# Minibinder mutants against a molybdopterin-guanine dinucleotide biosynthesis protein B

The target is molybdopterin-guanine dinucleotide biosynthesis protein B from the TACK group; the sequence shown may be one domain of it.

Target: MLLAYASYRVKPTKIIAVVGSKKSGKTTIVELIVKHLSSLGLKVGTLKHIHHPDFTADREGTDTWRHRSAGAIVSSYISAREAGSFTSLKREPEALEEALSLVKVDGLDVLVIEGFHRLVSSRADVGKVVAFKDIKDLEERLPGTVGPIIALCTFNKKVDRERLPQNLTSVVLMDEVEVLLKRLEDFVKSP

Starting minibinder, the first running best: MSEEERRRERKRRAIKKFLEIALGLWKNGELEEFLENVTNVVEALDTPEEAEEFLEELKRLIEES

This is the structural model for those sequences.
């Protein structure tokens, strides 16, 4: 019994990626996933791909910002309630493993990625949730996306369901959100 | 419970879930995403009864926040 427990403690982090165009609802779907899986007691982390070339979460003029402006490649902080780091990059990651090496994922049951379609679409070890606004949007996003596909998700209740891929699960979120939640649970529980 | 009653209850739960997310976006200053979320919820309202439930839930969440 104790040896069986020890072997079960080392379980790989499950990765779910929410991909889709701007305004397809990706961030909302990520928040829904995080709230649901966290409510089940899972340790959940997130990673968001931000396209804006001038983006920084580090506030100009703060000590961490000043450290990197002076030449540090990493500036870290620890406070009473959180720890964090800002790492300077010369280029975006070119593979999922590289992206994961830049973020803290130790101890997570699930990592939910918002975006990074290029890095995740062909990966069999990443469960994809594909957000779309309409059939045209889906037709632009779905090619090149390889299973496992957890669901195709839309807020658009007027979507023509006959035009959706019949071999995949499609979810109109305002009517069928529990279908998505069940499939997320099944994915997370899979070996 | 009838299938129609099940459908109404599922929609009521979805309205609550997505409205809670929308209010969180507002608190975080994510105005564009807040508006998109509220639009998605409002566009899912099919009947005056659903509109009344939406308004009651919004009021309740604001009062509890």
């Amino acid at each position: 019994m104790l040896l069986a427990y020890a072997s079960y403690r080392v379980k790989p982090t499950k990765i779910i990626a929410v991909v889709g165009s701007k305004k397809s609802g990706k961030t909302t779907i990520v928040e829904l996933i995080v709230k649901h899986l966290s409510s089940l007691g899972l340790k959940v982390g997130t990673l968001k791909h931000i396209h804006h070339p001038d983006f920084t979460a580090d506030r100009e003029g703060t000590d961490t910002w000043r450290h990197r402006s002076a030449g540090a490649i990493v500036s870290s902080y620890i406070s009473a309630r959180e720890a964090g780091s800002f790492t300077s990059l010369k280029r975006e990651p070119e593979a999922l493993e590289e992206a994961l090496s830049l973020v803290k994922v130790d101890g997570l049951d699930v990592l939910v990625i918002e975006g990074f379609h290029r890095l995740v679409s062909s990966r069999a070890d990443v469960g994809k949730v594909v957000a779309f606004k309409d059939i045209k949007d889906l037709e632009e996003r779905l090619p090149g996306t390889v299973g496992p596909i957890i669901a195709l998700c839309t807020f658009n209740k007027k979507v023509d369901r006959e035009r959706l891929p019949q071999n995949l699960t499609s979810v109109v979120l305002m009517d069928e959100v529990e279908v998505l939640l069940k499939r997320l649970e099944d994915f997370v529980k899979s070996p | 419970m009838s299938e129609e009653e099940r459908r109404r209850e599922r929609k009521r739960r979805a309205i609550k879930k997505f409205l809670e997310i929308a209010l969180g976006l507002w608190k975080n200053g994510e105005l564009e995403e807040f508006l998109e979320n509220v639009t998605n919820v409002v566009e899912a309202l099919d009947t005056p009864e659903e509109a009344e439930e939406f308004l009651e839930e919004l009021k309740r969440l604001i009062e509890e926040s």

Everything described here, structures and effects alike, comes from computational prediction scored at the binding interface, not from measurement.

## The middle of helix 1

The first mutation is Phe18 to Leu. In the starting design, the binder's Phe18 sits in the middle of helix 1 and packs against six target residues: Thr28, Leu32, Phe155, Leu173, Met174 and Val177. The predicted effect is negative, and the running best keeps Phe18. The model gives no reliable position for the new leucine. Leucine is still hydrophobic, but it is smaller than phenylalanine and has no aromatic ring, so it probably fills this largely greasy pocket less well.

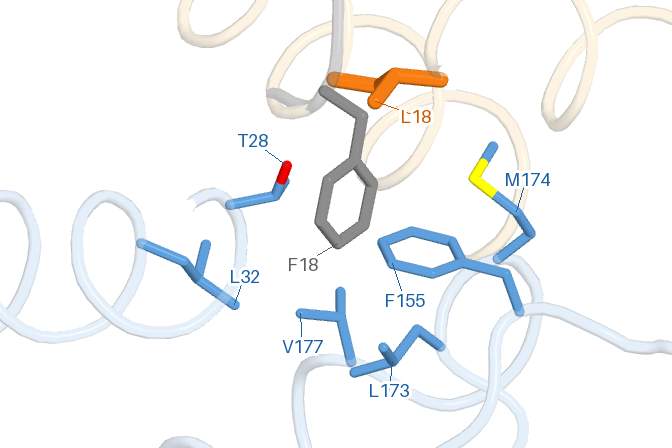
Phe18 to Leu laid onto the earlier design's pose, with the old side chain in gray, the new one in orange and the target's Thr28, Leu32, Phe155, Leu173, Met174 and Val177 in blue. Only one of the repeated predictions is pictured each time, with dashes for its possible hydrogen bonds; only those that persist from model to model count as bonds in the text.

The next mutant changes Ala14 to Glu. Ala14 lies one helical turn before Phe18, and its small methyl side chain rests against the target's Met174. Predicted affinity decreases, so Ala14 stays. Where the glutamate side chain goes is uncertain in the model. A likely reason for the loss is that a larger, negatively charged group replaces a small nonpolar one beside a hydrophobic methionine.

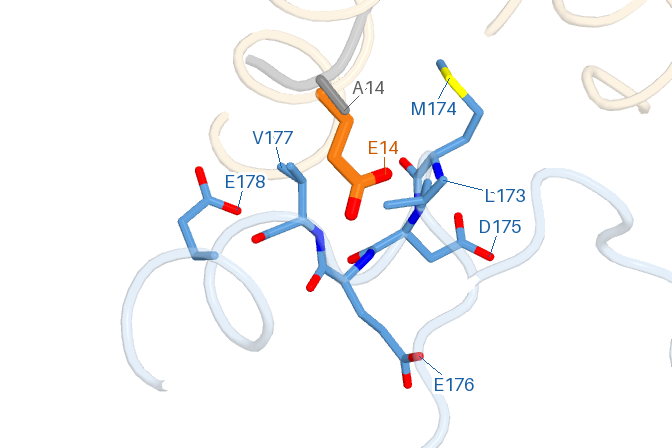
Ala14 to Glu laid onto the earlier design's pose, with the target's Leu173, Met174, Asp175, Glu176, Val177 and Glu178.

## Helix 2 and the loop after it

Ala44 to Trp moves to the far end of helix 2, where the binder's Ala44 also packs against the target's Met174. This mutation is predicted to weaken binding, and the running best is unchanged. The model does not settle the tryptophan in a dependable place. Tryptophan is far bulkier than alanine, and the space beside Met174 is probably too tight for it.

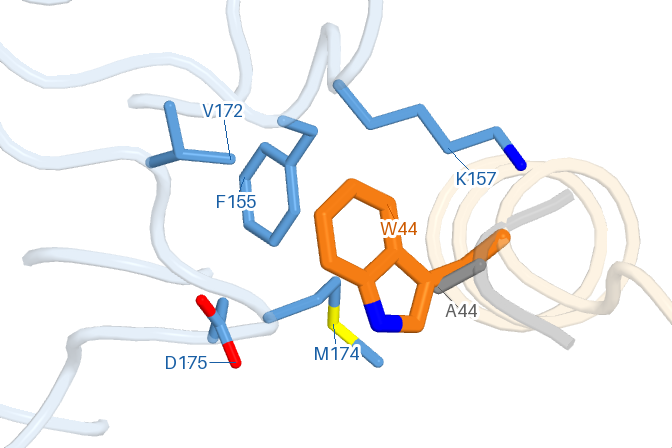
Ala44 to Trp, with the target's Phe155, Lys157, Val172, Met174 and Asp175.

Two mutations come together in the next mutant: Asp46 to Thr and Glu50 to Ile. Asp46, in the loop after helix 2, forms a salt bridge with the target's Lys157. Glu50, in helix 3, has no steady contact with the target. Predicted binding is weaker, and neither mutation is carried forward. Neither new side chain has a trustworthy position. Threonine has no charge with which to keep the salt bridge, which may explain the loss, but the mutant does not separate this from the change at position 50.

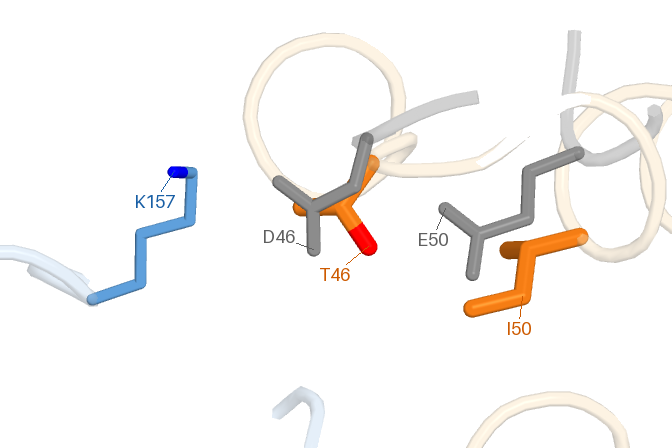
Asp46 to Thr and Glu50 to Ile, with the target's Lys157.

Position 44 comes up again, this time as Ala44 to Gly, which removes the methyl group that packs against the target's Met174. The predicted effect is positive, and Gly44 becomes part of the running best. The glycine itself makes only light contact with Met174 and Lys157. Elsewhere, the binder's Lys11 now packs against the target's Asp175, and the backbone of the binder's Leu45 hydrogen-bonds to Lys157. The smaller residue may let the neighboring parts of the binder sit better against the target, which would also agree with the poor result for tryptophan here.

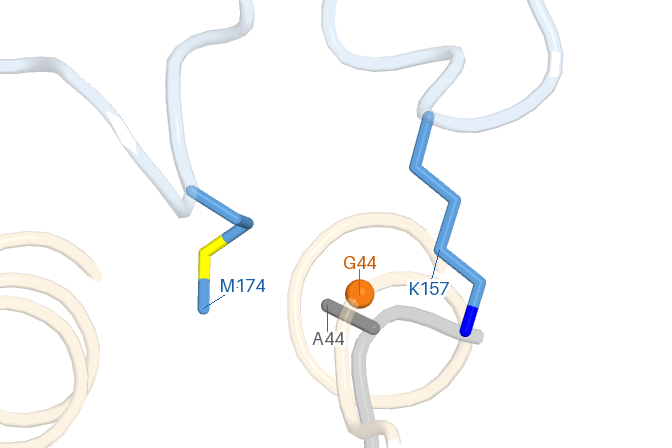
Ala44 to Gly, with the target's Lys157 and Met174.

The following mutant pairs Asn40 to Met with Gly44 to Gln. Asn40 packs against the target's Phe155 from one turn earlier in helix 2, while Gly44 only grazes Lys157 and Met174. The pair is predicted to weaken binding severely, so both residues revert to those of the running best. Neither new side chain is placed with any certainty. Both are long and flexible, and glutamine puts bulk back at position 44, but the two contributions cannot be told apart.

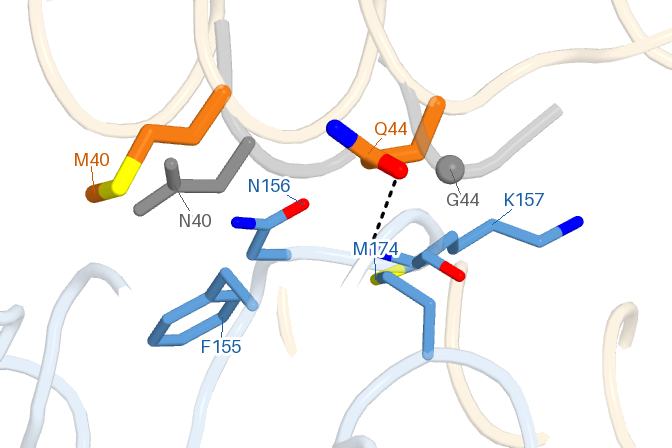
Asn40 to Met and Gly44 to Gln, with the target's Phe155, Asn156, Lys157 and Met174.

## Where helices 1 and 2 share the surface

Back on helix 1, Phe18 to Ile replaces the same aromatic residue that packs against Thr28, Leu32, Phe155, Leu173, Met174 and Val177. Predicted affinity drops sharply, and Phe18 remains. The model leaves the isoleucine without a clear position. Like leucine, isoleucine is hydrophobic but smaller than phenylalanine and not aromatic, so greasiness alone does not seem to be enough in this pocket.

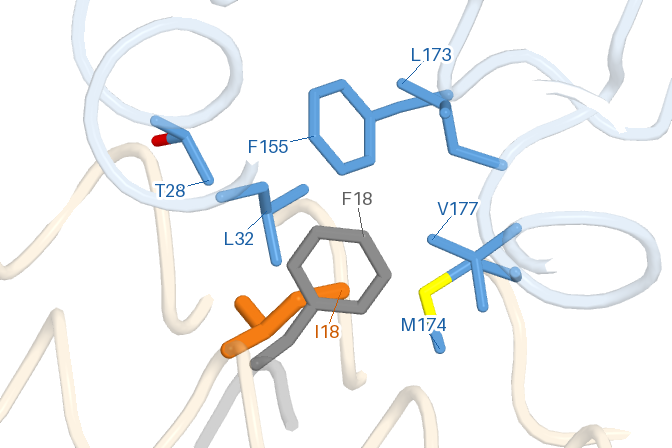
Phe18 to Ile, with the target's Thr28, Leu32, Phe155, Leu173, Met174 and Val177.

In the next mutant, Asn37 becomes His. Asn37, in helix 2, hydrogen-bonds to the target's Thr28. The mutation has a negative predicted effect and is not kept. The histidine cannot be placed reliably, so there is no sign that it recovers the hydrogen bond. Its ring is larger than asparagine's side chain and may fit poorly next to Thr28.

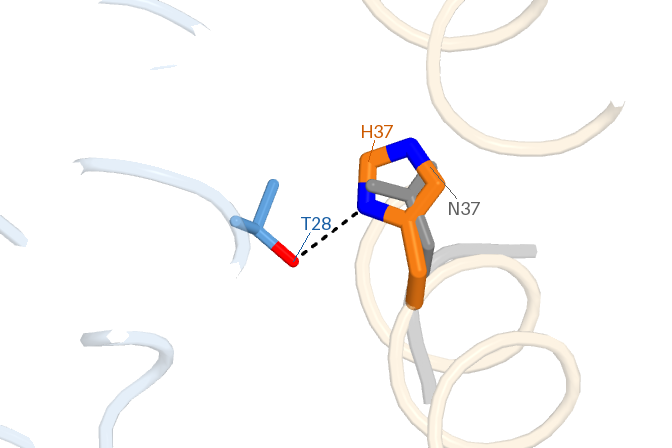
Asn37 to His, with the target's Thr28.

Ala14 to Gln and Gly44 to Glu are then made together, one on each helix. Ala14 packs against the target's Met174, and Gly44 lightly touches Met174 and Lys157. Predicted binding is much weaker, and the running best keeps both small residues. Both new side chains are poorly resolved in the model. Each is larger and more polar than the residue it replaces, a probable poor match for Met174, though the mutant cannot show which one does more harm.

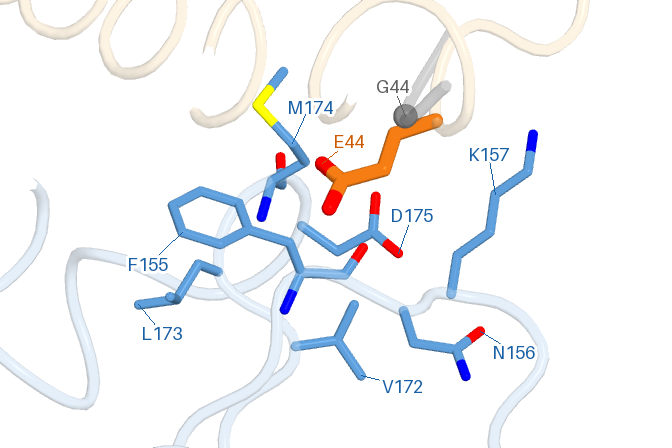
Gly44 to Glu laid onto the earlier design's pose, with the target's Phe155, Asn156, Lys157, Val172, Leu173, Met174 and Asp175.

Ile15 to Trp tests the residue next to Ala14. Ile15 lies at the edge of the interface, making only slight contact with the target's Met174. Predicted affinity decreases, and Ile15 stays. The tryptophan does not find a well-defined place in the model. Its much larger side chain is perhaps hard to accommodate at this edge, although the contacts do not show what goes wrong.

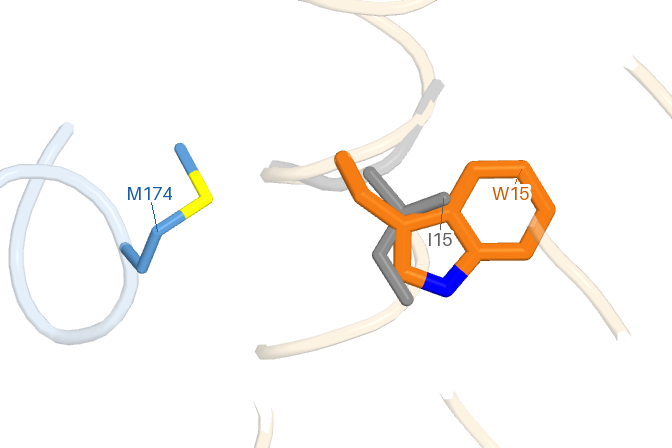
Ile15 to Trp, with the target's Met174.

The next mutant combines Phe18 to Trp with Gly44 to Ala. Phe18 still fills its pocket between Thr28, Leu32, Phe155, Leu173, Met174 and Val177, and Gly44 still touches Lys157 and Met174 only lightly. Together the mutations are predicted to weaken binding by a large margin, and neither is adopted. Both new side chains lack a dependable position. Tryptophan keeps the aromatic character but is larger than phenylalanine, so it may be too big for the pocket; the return of alanine at position 44 could also contribute.

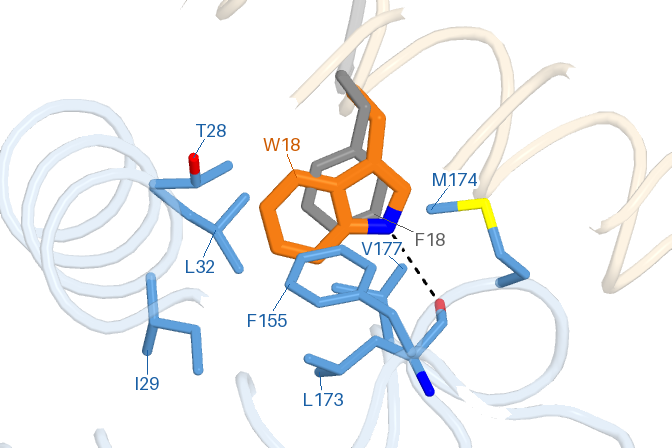
Phe18 to Trp, with the target's Thr28, Ile29, Leu32, Phe155, Leu173, Met174 and Val177.

## The end of helix 1 and the start of helix 2

Leu25 to Phe is a mutation near the end of helix 1. Leu25 has little to do with the target beyond a faint contact with Glu31. The predicted effect is strongly positive, and Phe25 joins Gly44 in the running best. The new phenylalanine packs against the target's Thr27. At the other end of the helix, the binder's Lys11 now comes near the target's Lys157, an unhelpful pairing of like charges that evidently does not cancel the gain. The larger aromatic side chain probably covers target surface that leucine leaves mostly untouched.

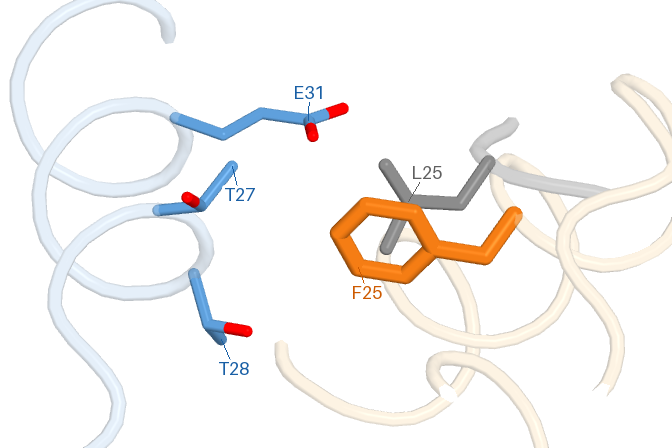
Leu25 to Phe, with the target's Thr27, Thr28 and Glu31.

Two mutations follow together: Asn37 to Thr and Glu53 to Asp. Asn37 both hydrogen-bonds to and packs against the target's Thr28, whereas Glu53, in helix 3, has no steady contact with the target. Predicted binding is stronger, and both mutations enter the running best. Thr37 keeps the hydrogen bond to Thr28, and Asp53, like the glutamate before it, makes no steady contact. Phe25 now also packs against Thr28 and Glu31, and the binder's Lys17 packs against Leu181. Lys11 is no longer close to Lys157, but the salt bridge between the binder's Glu36 and the target's Lys23 is lost. Threonine is compact and can still hydrogen-bond, which may suit this spot, but the gain cannot be assigned to it alone.

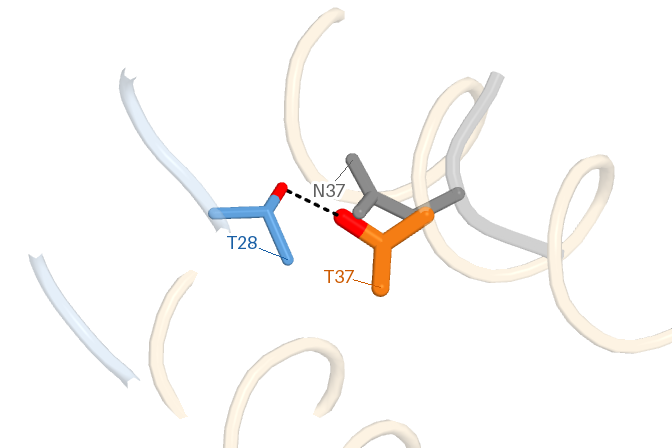
Asn37 to Thr, with the target's Thr28.

## The start of helix 1

Lys11 to Gln changes a residue that, in the running best, packs against the target's Met174 and Asp175 and forms a salt bridge with Asp175. Predicted affinity falls heavily, and Lys11 is retained. Gln11 only skims Lys157 and Met174. The binder's Arg10 gains a side-chain hydrogen bond to the backbone of Asp175, and Thr37 packs against Thr28, but Lys17 loses Leu181 and the backbones of Glu43 and Leu45 lose their hydrogen bonds to Lys157. The binder's Arg7 also comes close to Lys157, which has the same charge. The simplest explanation is that uncharged glutamine cannot replace lysine's salt bridge with Asp175.

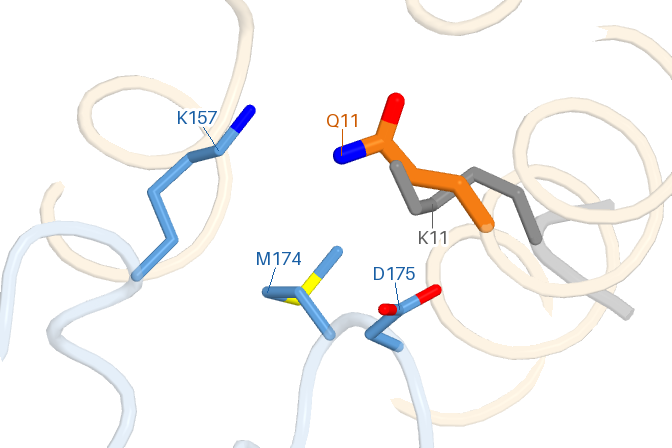
Lys11 to Gln, with the target's Lys157, Met174 and Asp175.

The same Lys11 to Gln mutation is then combined with Asp46 to Thr. Lys11 has the contacts just described; Asp46 forms a salt bridge with the target's Lys157 but also lies near Asp175, which shares its negative charge. The predicted effect is again strongly negative, and the running best stands. Here Gln11 does hydrogen-bond to Asp175, while Thr46 makes only marginal contact with Lys157. Arg10 and Thr37 gain the same contacts as in the previous mutant, Arg7 again approaches Lys157, and the backbone hydrogen bonds from Glu43 and Leu45 are again missing. A neutral hydrogen bond seems a weak substitute for the salt bridge at position 11; what Thr46 adds to the loss is unclear.

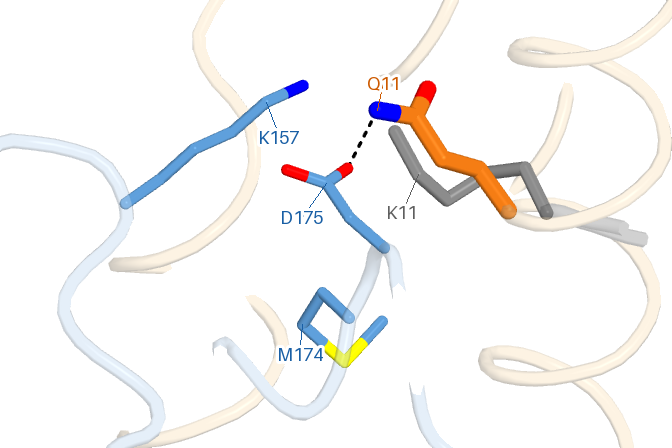
Lys11 to Gln, with the target's Lys157, Met174 and Asp175.

The overall best is therefore the running best that carries Gly44, Phe25, Thr37 and Asp53, and its predicted binding is far stronger than that of the starting design.

Final design: MSEEERRRERKRRAIKKFLEIALGFWKNGELEEFLETVTNVVEGLDTPEEAEDFLEELKRLIEES

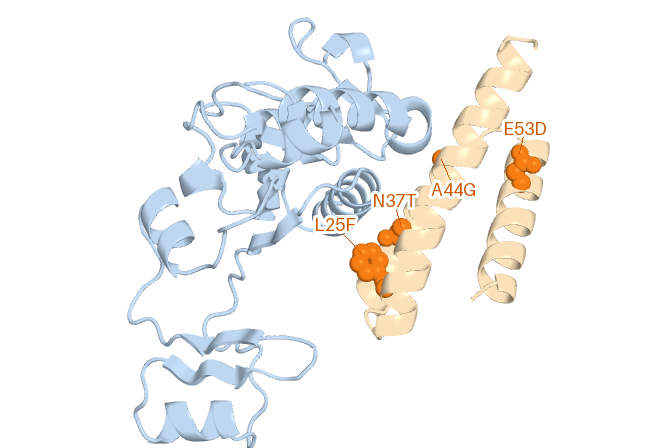
The whole final complex, with the target in pale blue, the binder in pale orange and the side chains that differ from the start as orange spheres.

## What this target wants from a binder

The predictions favor a phenylalanine at position 18, in the pocket formed by Thr28, Leu32, Phe155, Leu173, Met174 and Val177. Leucine and isoleucine are both predicted to be worse there, and so is tryptophan, though it is tested only alongside a change at position 44. A second phenylalanine, at position 25, is favored over leucine and reaches Thr27, Thr28 and Glu31.

Near Met174, small residues do best. Alanine suits position 14, and glycine is preferred to alanine at position 44. Larger side chains at either position always come with weaker predicted binding, although some of those mutants carry a second mutation. Tryptophan at position 15 is also best avoided.

Charge matters beside Asp175, where the predictions favor lysine over glutamine at position 11. Asp46 forms a salt bridge with Lys157 and is sensible to keep, but its replacement by threonine is never tested alone. Next to Thr28, a compact residue that can hydrogen-bond looks suitable at position 37: histidine is unfavorable, while threonine appears in a better mutant that also changes position 53. Asn40 packs against Phe155, but its own importance remains unresolved.

Other predicted contacts, such as Arg13 with Glu178, Ile21 with Thr28, Glu31, Leu32 and Lys35, and Val41 with Met174, are present in the final design but never mutated. They are reasonable to preserve, though their individual value is unknown.